The target is nuclear protein SET.

Target sequence: MPLSESEAKVILEKLHVPEDNWINPKIGLRDSPLGGKGMFAKEIIPEGETVIVWGGTPHSLFTEEDVRQGRIRKSSVAAIDEGIYLAGAPDEPREITDYINHSCDSNVWMQNAITLIVRRAIQPDQEVTVDYALFQSDEEWKASWECRCGSSNCRHTITGRDWRLPVVQERYKGHFSPFLNKRIEKITKT

Starting nanobody, numbered sequentially rather than by an antibody scheme: QVQLVESGGGSVQAGGSLRLSCAASGYTLYIDAMAWFRQAPGKGDERVAVIDWDNGSTNYADSVKGRFTISQDNAKNTVYLQMNSLKPEDTALYYCASHEFMGRQGEFQNWGQGTQVTVSS

Backbone model:
């Protein structure tokens, strides 16, 4: 069942989702050595600085059923709560925020459901990366590509189950999307 | 675990037409582009046509512009290559490929087995 406009508005207000995506003006789109295009710093971006804020309107929110039925622009999809996704519509143009590439030891991580911040200072001309484990929770998904990020702890195979891996949980503790932080707390209770 | 299966290849006289099909199955949810490639005898791979799976936009190799058309049927997870005004130099093994988002942008990750197209003069 698709979300009603009123249901979507409540979710957007609860999570403080702005109408439009925001990208730090220190970032530009370039060809990536990892293949295709990527986001790169034009100047130093210090630890803790905001990189991206995901935005949307009531027409940008989708349920898990909507995603499974392909009613979304796939390159833009991100889970922001249990069963709730932000995405562009299929006919909407790609945005620069669609081009953030994966690293198994990323320099960006989550501050909240929609805000990505610098984990380690990003130098001029360095690629801006996020570990997809921080928000990808579709456990049936396994990437058709092999990760070549070059980190010493590269997982090579990237899946929607990576948030379950102890080494990933330790690396990014508290900096997953909030719904994943909660899942991790439940399985790791002390 | 996406599987791609091509069909529609065969032999045809120069000036003729063929329509290739590529059906995708498995976990197809995250496919965001499909393409046709070809390999002629003694040559490397050539990217013939690409279609954006979400919005239907297309791109073609110069060698086939105006003669070949890529299209999609999202309800069937299928892409087609309509090949018109065929020339002997179009003789090749034609492959379907798919791209998945959240991966390496600009490379295709899944490949079919190929279907032979032979164009005689």
């Amino acid at each position: 069942m698709p979300l009603s406009e009123s249901e979507a508005k409540v979710i957007l207000e609860k999570l403080h989702v702005p109408e439009d995506n925001w990208i730090n003006p220190k970032i530009g789109l370039r060809d990536s050595p990892l293949g295709g295009k990527g986001m790169f710093a034009k100047e130093i971006i210090p630890e803790g600085e905001t990189v991206i804020v995901w935005g949307g309107t009531p027409h940008s929110l989708f349920t898990e059923e909507d995603v499974r039925q392909g009613r979304i622009r796939k390159s833009s999809v991100a889970a922001i709560d249990e069963g709730i996704y932000l995405a562009g519509a299929p006919d909407e143009p790609r945005e620069i925020t669609d081009y953030i590439n994966h690293s198994c030891d990323s320099n960006v991580w989550m501050q909240n459901a929609i805000t990505l911040i610098v984990r380690r200072a990003i130098q001029p001309d360095q690629e801006v990366t996020v570990d997809y484990a921080l928000f990808q929770s579709d456990e049936e998904w396994k990437a058709s590509w092999e990760c070549r990020c070059g980190s010493s702890n590269c997982r090579h195979t990237i899946t929607g189950r990576d948030w379950r891996l102890p080494v990933v949980q330790e690396r990014y503790k508290g900096h997953f999307s909030p719904f994943l932080n909660k899942r991790i707390e439940k399985i790791t209770k002390t | 675990q996406v599987q791609l299966v091509e069909s529609g290849g065969g032999s045809v006289q120069a000036g003729g037409s063929l329509r290739l099909s590529c059906a995708a199955s498995g976990y197809t949810l995250y496919i965001d582009a499909m393409a046709w490639f070809r390999q002629a005898p003694g040559k490397g791979d050539e990217r013939v046509a690409v279609i954006d799976w979400d919005n239907g936009s297309t791109n073609y190799a110069d060698s086939v512009k105006g003669r070949f058309t890529i299209s999609q049927d999202n309800a069937k997870n299928t892409v087609y290559l309509q090949m018109n005004s065929l020339k002997p130099e179009d003789t090749a093994l034609y492959y379907c490929a798919s791209h998945e988002f959240m991966g390496r942008q600009g490379e295709f990750q899944n490949w079919g087995q190929g279907t032979q197209v032979t164009v005689s003069s």

All structures and binding effects described here are computed predictions, not measurements.

## Step 1

Changing the binder's asparagine 55 to threonine and phenylalanine 101 to arginine greatly reduces predicted binding. In CDR2, Asn55 only grazes target Pro90, while Phe101 in CDR3 rests against target Lys74, Ser75 and Val77. Arginine may be repelled by Lys74, but the variant cannot be placed reliably.

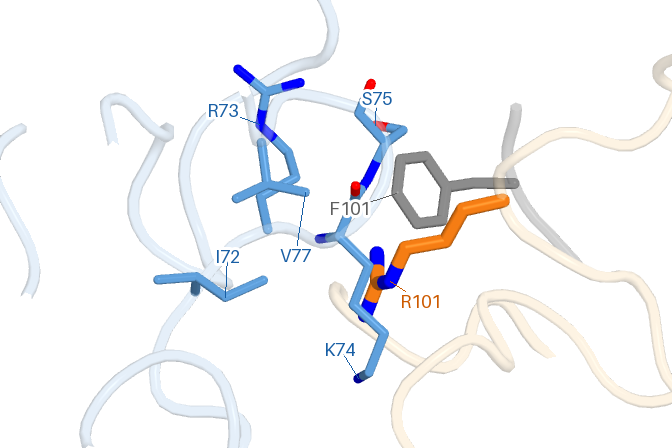
Phenylalanine 101 to arginine, overlaid on the earlier pose, with the old side chain gray, the new one orange and target residues, including Lys74 and Ser75, blue. Each close-up shows one of several predicted models, with close polar atoms joined by dashes; a bond that most other predictions lack is treated as absent in the text.

## Step 2

Leucine 29 to phenylalanine with glutamine 109 to alanine gives a better predicted binder. In CDR1, Phe29 keeps leucine's hydrophobic contact with target Val67 but loses Arg68. Ala109 in CDR3 still meets target Ser144 and Trp145, suggesting that the amide is dispensable. Binder Tyr30 gains a hydrogen bond to target Gln136, while binder Asn110 loses one to Ser144. Both substitutions are carried forward.

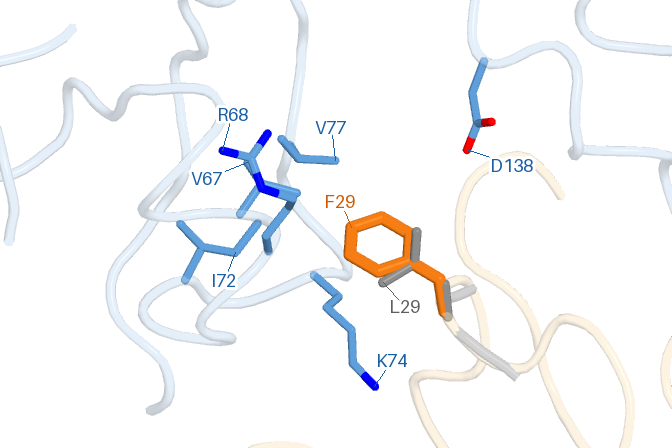
Leucine 29 to phenylalanine, near target Val67 and Arg68.

## Step 3

With tyrosine 30 to arginine and asparagine 55 to tyrosine, the nanobody is predicted to bind far worse. In the best design so far, Tyr30 hydrogen-bonds to target Gln136 and Asp138 and lies against Trp141, while Asn55 bonds to the backbone of target Pro90. Neither replacement is likely to preserve that geometry, although the new contacts are uncertain.

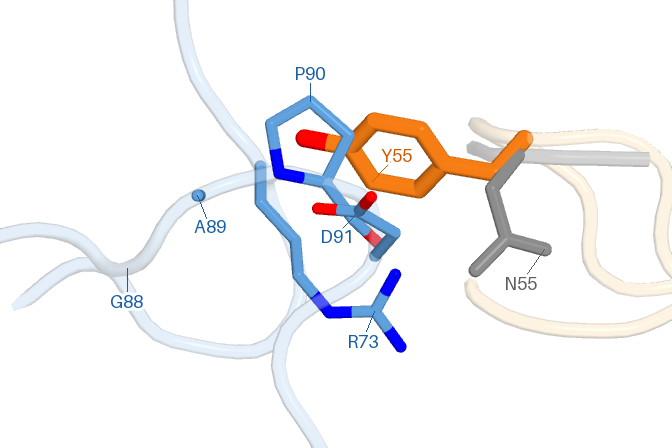
Asparagine 55 to tyrosine, overlaid near target Pro90 and Asp91.

## Step 4

Tyrosine 30 to glycine plus aspartate 52 to phenylalanine is expected to hurt severely, and no dependable complex emerges. Glycine removes the ring and hydroxyl that engage target Gln136, Asp138 and Trp141. Binder Asp52 in CDR2 has no stable partner to lose, though a bulky ring there could also be harmful.

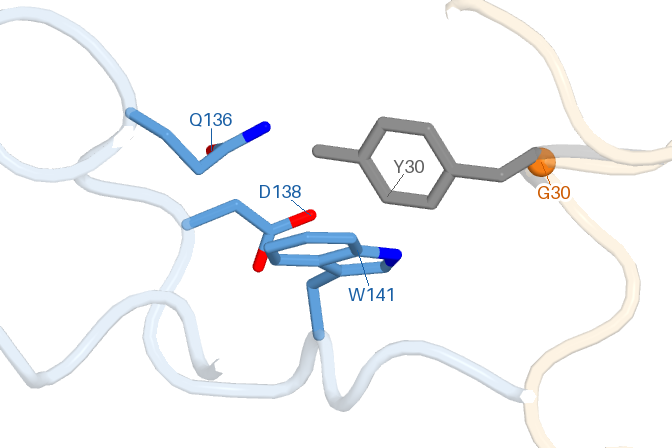
Tyrosine 30 to glycine, overlaid near target Gln136, Asp138 and Trp141.

## Step 5

Predicted binding falls sharply with tyrosine 30 to serine and arginine 104 to glycine. Serine keeps a hydroxyl but probably lacks the reach for target Gln136 and Asp138. In CDR3, Arg104 bonds to the backbone of target Leu34 and touches Gly35 and Trp145. Glycine may loosen this loop, though its placement is unresolved.

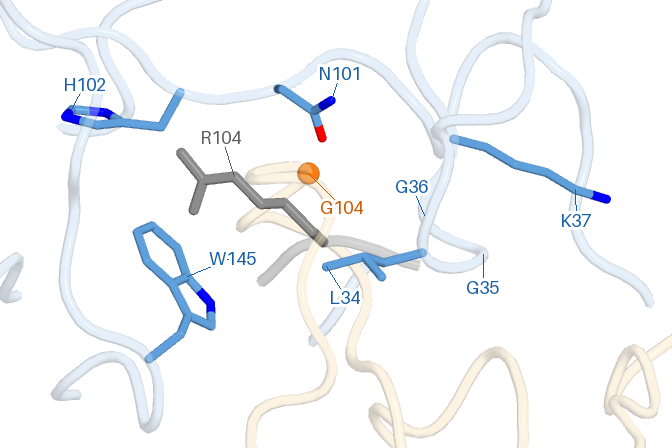
Arginine 104 to glycine, near target Leu34, Gly35 and Trp145.

## Step 6

Methionine 102 to isoleucine with arginine 104 to methionine makes a much poorer predicted binder, with no trustworthy pose. Met102 in CDR3 nestles against target Tyr132 and Trp141, and its backbone bonds to Trp145. Branched isoleucine may fit these aromatics less well than flexible methionine, while binder Met104 cannot donate arginine's side-chain hydrogen bond.

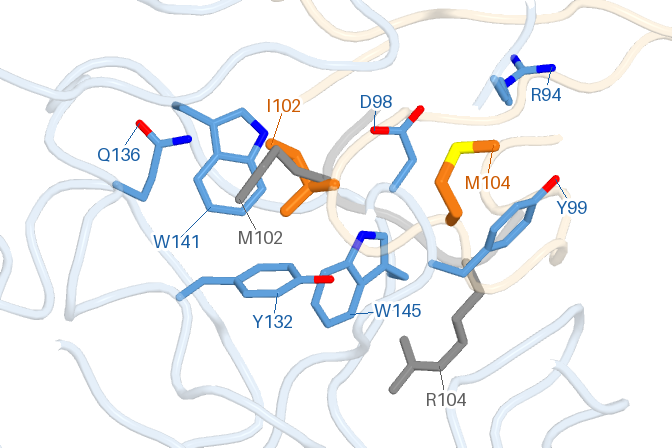
Methionine 102 to isoleucine and arginine 104 to methionine, with target Tyr132, Trp141 and Trp145.

## Step 7

Together, glutamate 100 to tyrosine, methionine 102 to valine and glycine 103 to isoleucine strongly reduce predicted binding. Binder Glu100 hydrogen-bonds to target Ser144, and Gly103 just brushes target Trp145. Larger side chains may crowd this stretch of CDR3, and valine may fall short of target Tyr132, but no reliable structure confirms either idea.

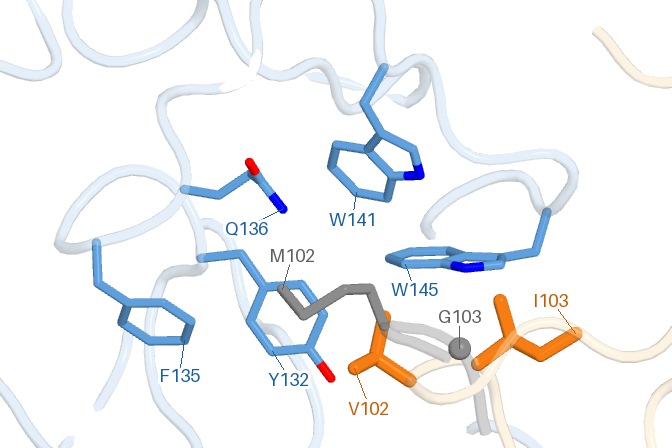
Methionine 102 to valine and glycine 103 to isoleucine, overlaid near target Tyr132 and Trp145.

## Step 8

The variant with tyrosine 27 to phenylalanine and tyrosine 30 to alanine is predicted to bind much worse. Both CDR1 tyrosines hydrogen-bond to target Asp138 and lean on Trp141. The new arrangement is uncertain, but removing both hydroxyls plausibly deprives that carboxylate of its donors.

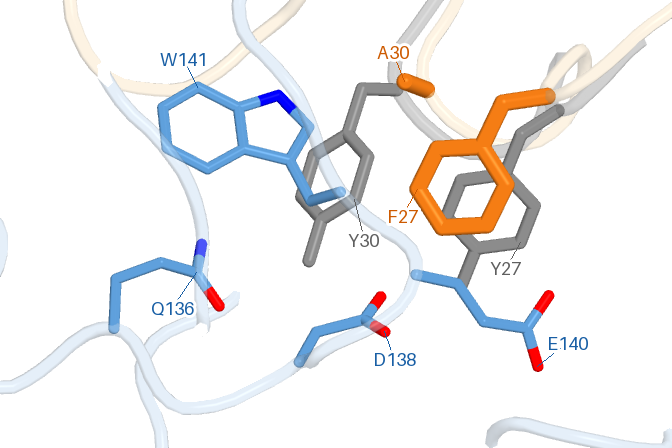
Tyrosine 27 to phenylalanine and tyrosine 30 to alanine, overlaid near target Asp138 and Trp141.

## Step 9

Changing tyrosine 30 to proline and methionine 102 to asparagine is expected to hurt greatly, and leaves the complex ill defined. Proline cannot supply tyrosine's hydrogen bonds and may distort CDR1. Short, polar asparagine seems a poor match for the rings of target Tyr132 and Trp141.

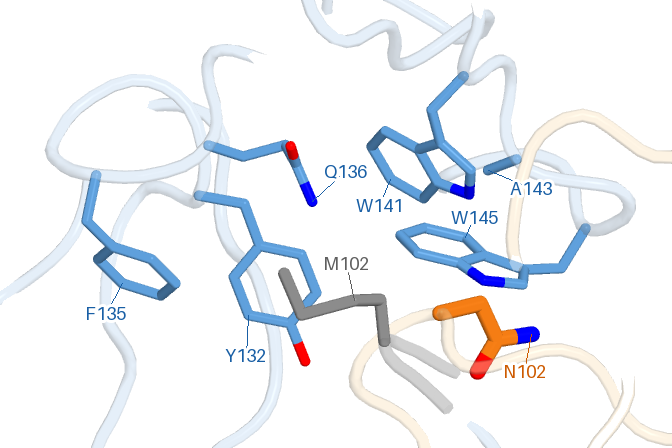
Methionine 102 to asparagine, overlaid near target Tyr132 and Trp141.

## Step 10

Aspartate 54 to lysine, phenylalanine 101 to histidine and glutamine 105 to tryptophan yield a far poorer predicted binder. Asp54 in CDR2 sits against target Arg73 and Lys74, where another positive charge is probably unwelcome. Binder Phe101 touches target Ser75, and Gln105 in CDR3 hydrogen-bonds to target Arg94, an acceptor role that tryptophan is unlikely to fill. No credible pose separates these effects.

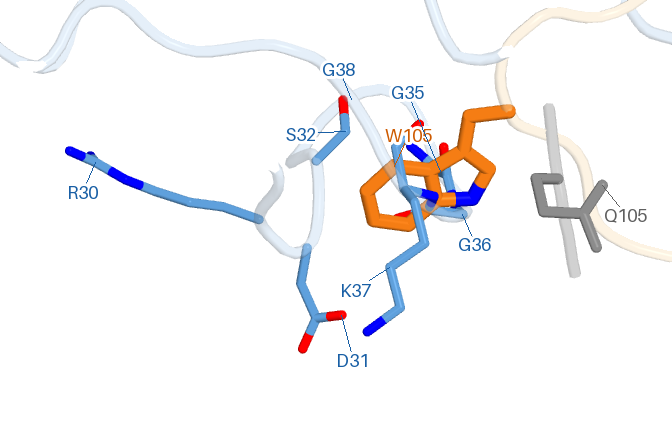
Glutamine 105 to tryptophan, overlaid near target Gly36 and Lys37.

## Step 11

Predicted binding is improved by aspartate 52 to asparagine with arginine 104 to proline. Binder Asn52 only skims target Arg94, where aspartate had no lasting contact. Pro104 gives up the hydrogen bond to target Leu34 but stays against Gly35 and Trp145. Its ring may stiffen CDR3 favorably, although neither substitution is tested alone. Both are carried forward.

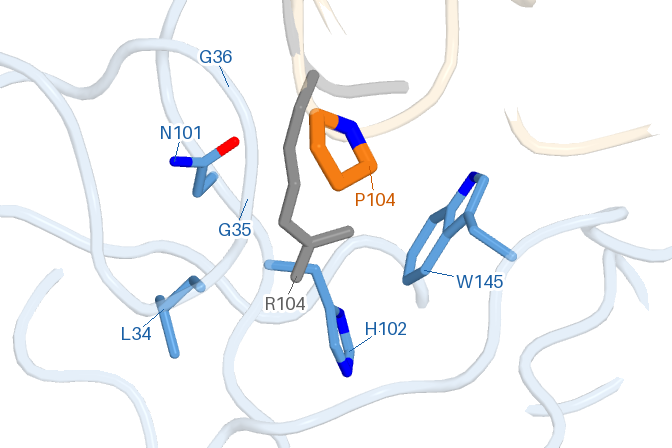
Arginine 104 to proline, near target Gly35 and Trp145.

## Step 12

Aspartate 54 to glycine with methionine 102 to serine is predicted to bind far worse than the best design so far. There, binder Asp54 touches target Arg73 and bonds to Ser75, while Met102 contacts target Tyr132, Gln136 and Trp141. The smaller replacements probably forfeit these interactions, though their positions are uncertain.

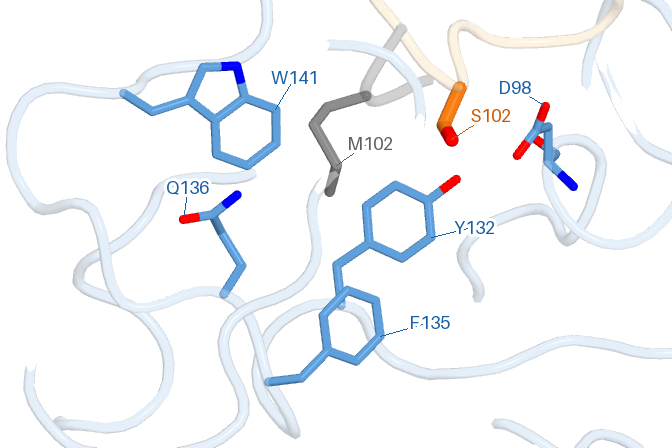
Methionine 102 to serine, overlaid near target Tyr132, Gln136 and Trp141.

## Step 13

Combining tyrosine 27 to asparagine, tyrosine 30 to serine and aspartate 54 to glutamate greatly reduces predicted binding, with no convincing pose. The CDR1 replacements remain polar but offer no rings to target Trp141. Glutamate keeps the charge, yet its extra length may disturb the bond to target Ser75.

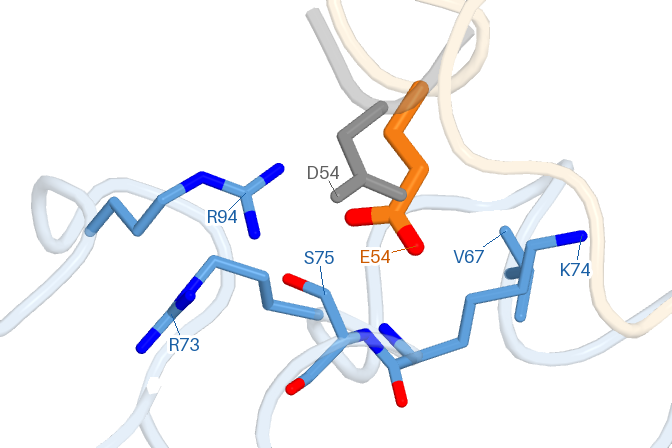
Aspartate 54 to glutamate, overlaid near target Arg73, Lys74 and Ser75.

## Step 14

Tyrosine 27 to phenylalanine and phenylalanine 101 to leucine are together expected to hurt badly. Binder Phe27 lacks the hydroxyl that bonds to target Asp138, and leucine alters the shape presented to target Lys74 and Ser75. The lost bond is a plausible cause, but the new contacts are unresolved and leucine may contribute.

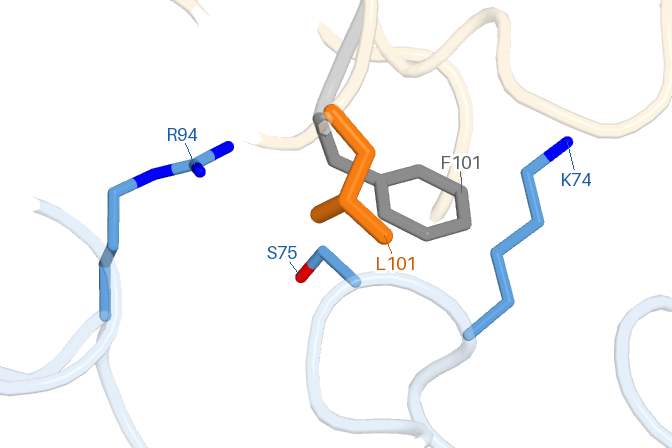
Phenylalanine 101 to leucine, overlaid near target Lys74 and Ser75.

## Step 15

With isoleucine 31 to leucine, asparagine 52 back to aspartate and phenylalanine 101 to alanine, the design is predicted to bind better. Leu31 in CDR1 keeps a backbone hydrogen bond to target Lys74, and binder Asp52 has no steady partner. Ala101 loses target Ser75 but still touches Lys74, so the ring appears unnecessary.

Elsewhere, binder Asp32 gains contact with Lys74 as Phe29 loses its backbone bond to it, and framework Gln1 reaches target Lys142 and Ala143. The interface may be resettling, with no single substitution clearly responsible. All three are carried forward.

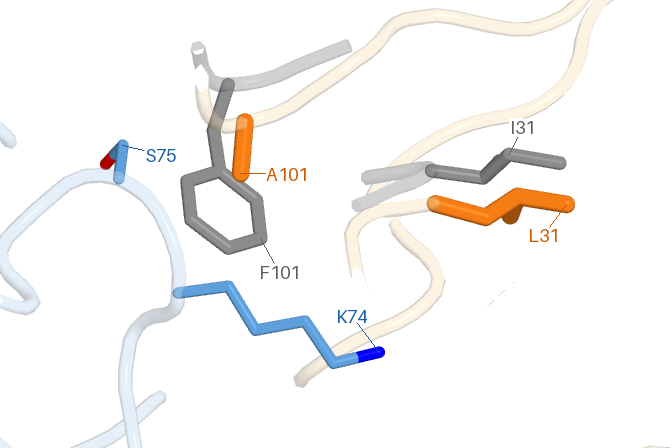
Phenylalanine 101 to alanine and isoleucine 31 to leucine, near target Lys74 and Ser75.

## Step 16

Phenylalanine 29 to glutamate with tyrosine 30 to isoleucine produces a much poorer predicted binder that cannot be positioned with confidence. Glutamate would put a charge where the ring meets hydrophobic target Val67, and isoleucine's side chain cannot hydrogen-bond to target Gln136 or Asp138.

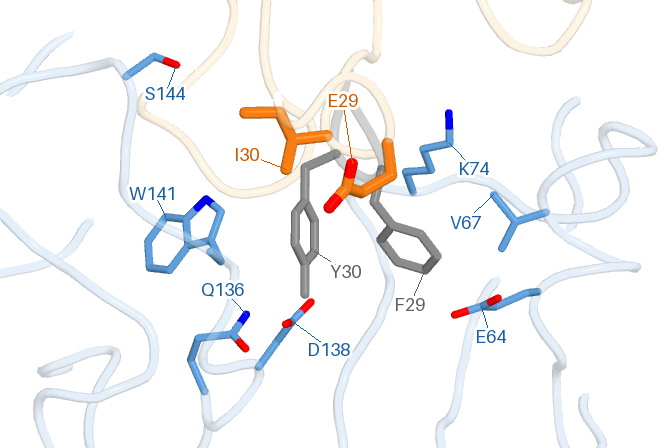
Phenylalanine 29 to glutamate and tyrosine 30 to isoleucine, overlaid near target Val67 and Asp138.

## Step 17

After changing asparagine 55 to serine and glutamate 100 to tryptophan, predicted binding is heavily reduced. Binder Glu100 hydrogen-bonds to target Trp141 and Ser144, which a bulky indole is unlikely to reproduce. Serine may be too short for asparagine's bond to the backbone of target Pro90. Neither new side chain is reliably located.

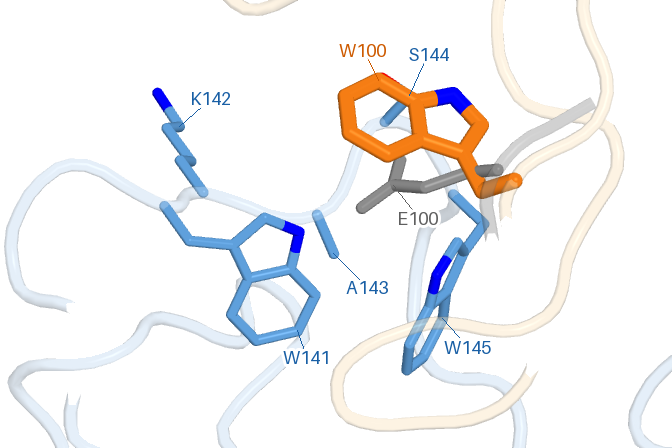
Glutamate 100 to tryptophan, overlaid near target Trp141 and Ser144.

## Final design and target preferences

The best design overall comes from step 15 and is predicted to bind far better than the start, with a confidently modelled interface. It differs from the starting nanobody by Phe29, Leu31, Ala101, Pro104 and Ala109.

Final sequence: QVQLVESGGGSVQAGGSLRLSCAASGYTFYLDAMAWFRQAPGKGDERVAVIDWDNGSTNYADSVKGRFTISQDNAKNTVYLQMNSLKPEDTALYYCASHEAMGPQGEFANWGQGTQVTVSS

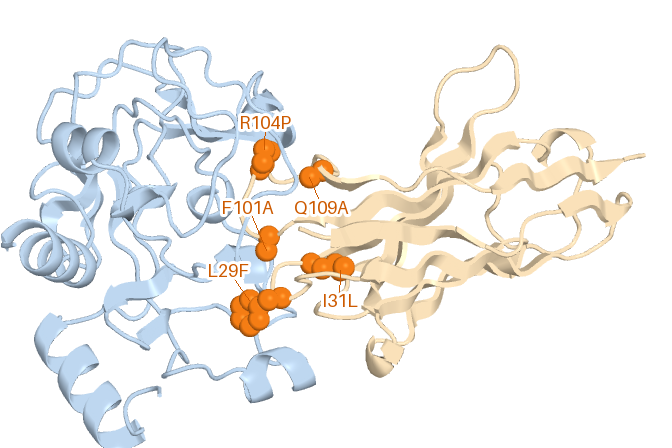
The final complex, with the target pale blue, the binder pale orange and side chains that differ from the start as orange spheres.

Because substitutions always come in groups, preferences at single positions are inferences. In CDR1, the predictions favor tyrosines at 27 and 30, offering hydroxyls to target Asp138 and rings to Trp141, and a hydrophobic residue at 29 against target Val67. They also favor acidic binder residues opposite basic target ones: Asp32 with Arg94, Asp54 with Lys74, and Glu107 with Arg148. Binder Asn55 adds a hydrogen bond to the target backbone.

In CDR3, the predictions favor Glu100 bonding to target Trp141 and Ser144, flexible Met102 among target Tyr132, Phe135 and Trp141, and Gln105 bonding to target Arg94 and the Lys37 backbone. Alanine suffices at binder positions 101 and 109, and proline suits 104. The changes to avoid appear to be replacing either CDR1 tyrosine, shortening or branching Met102, adding bulk at 100 or 105, and placing positive charge beside target Arg73 and Lys74.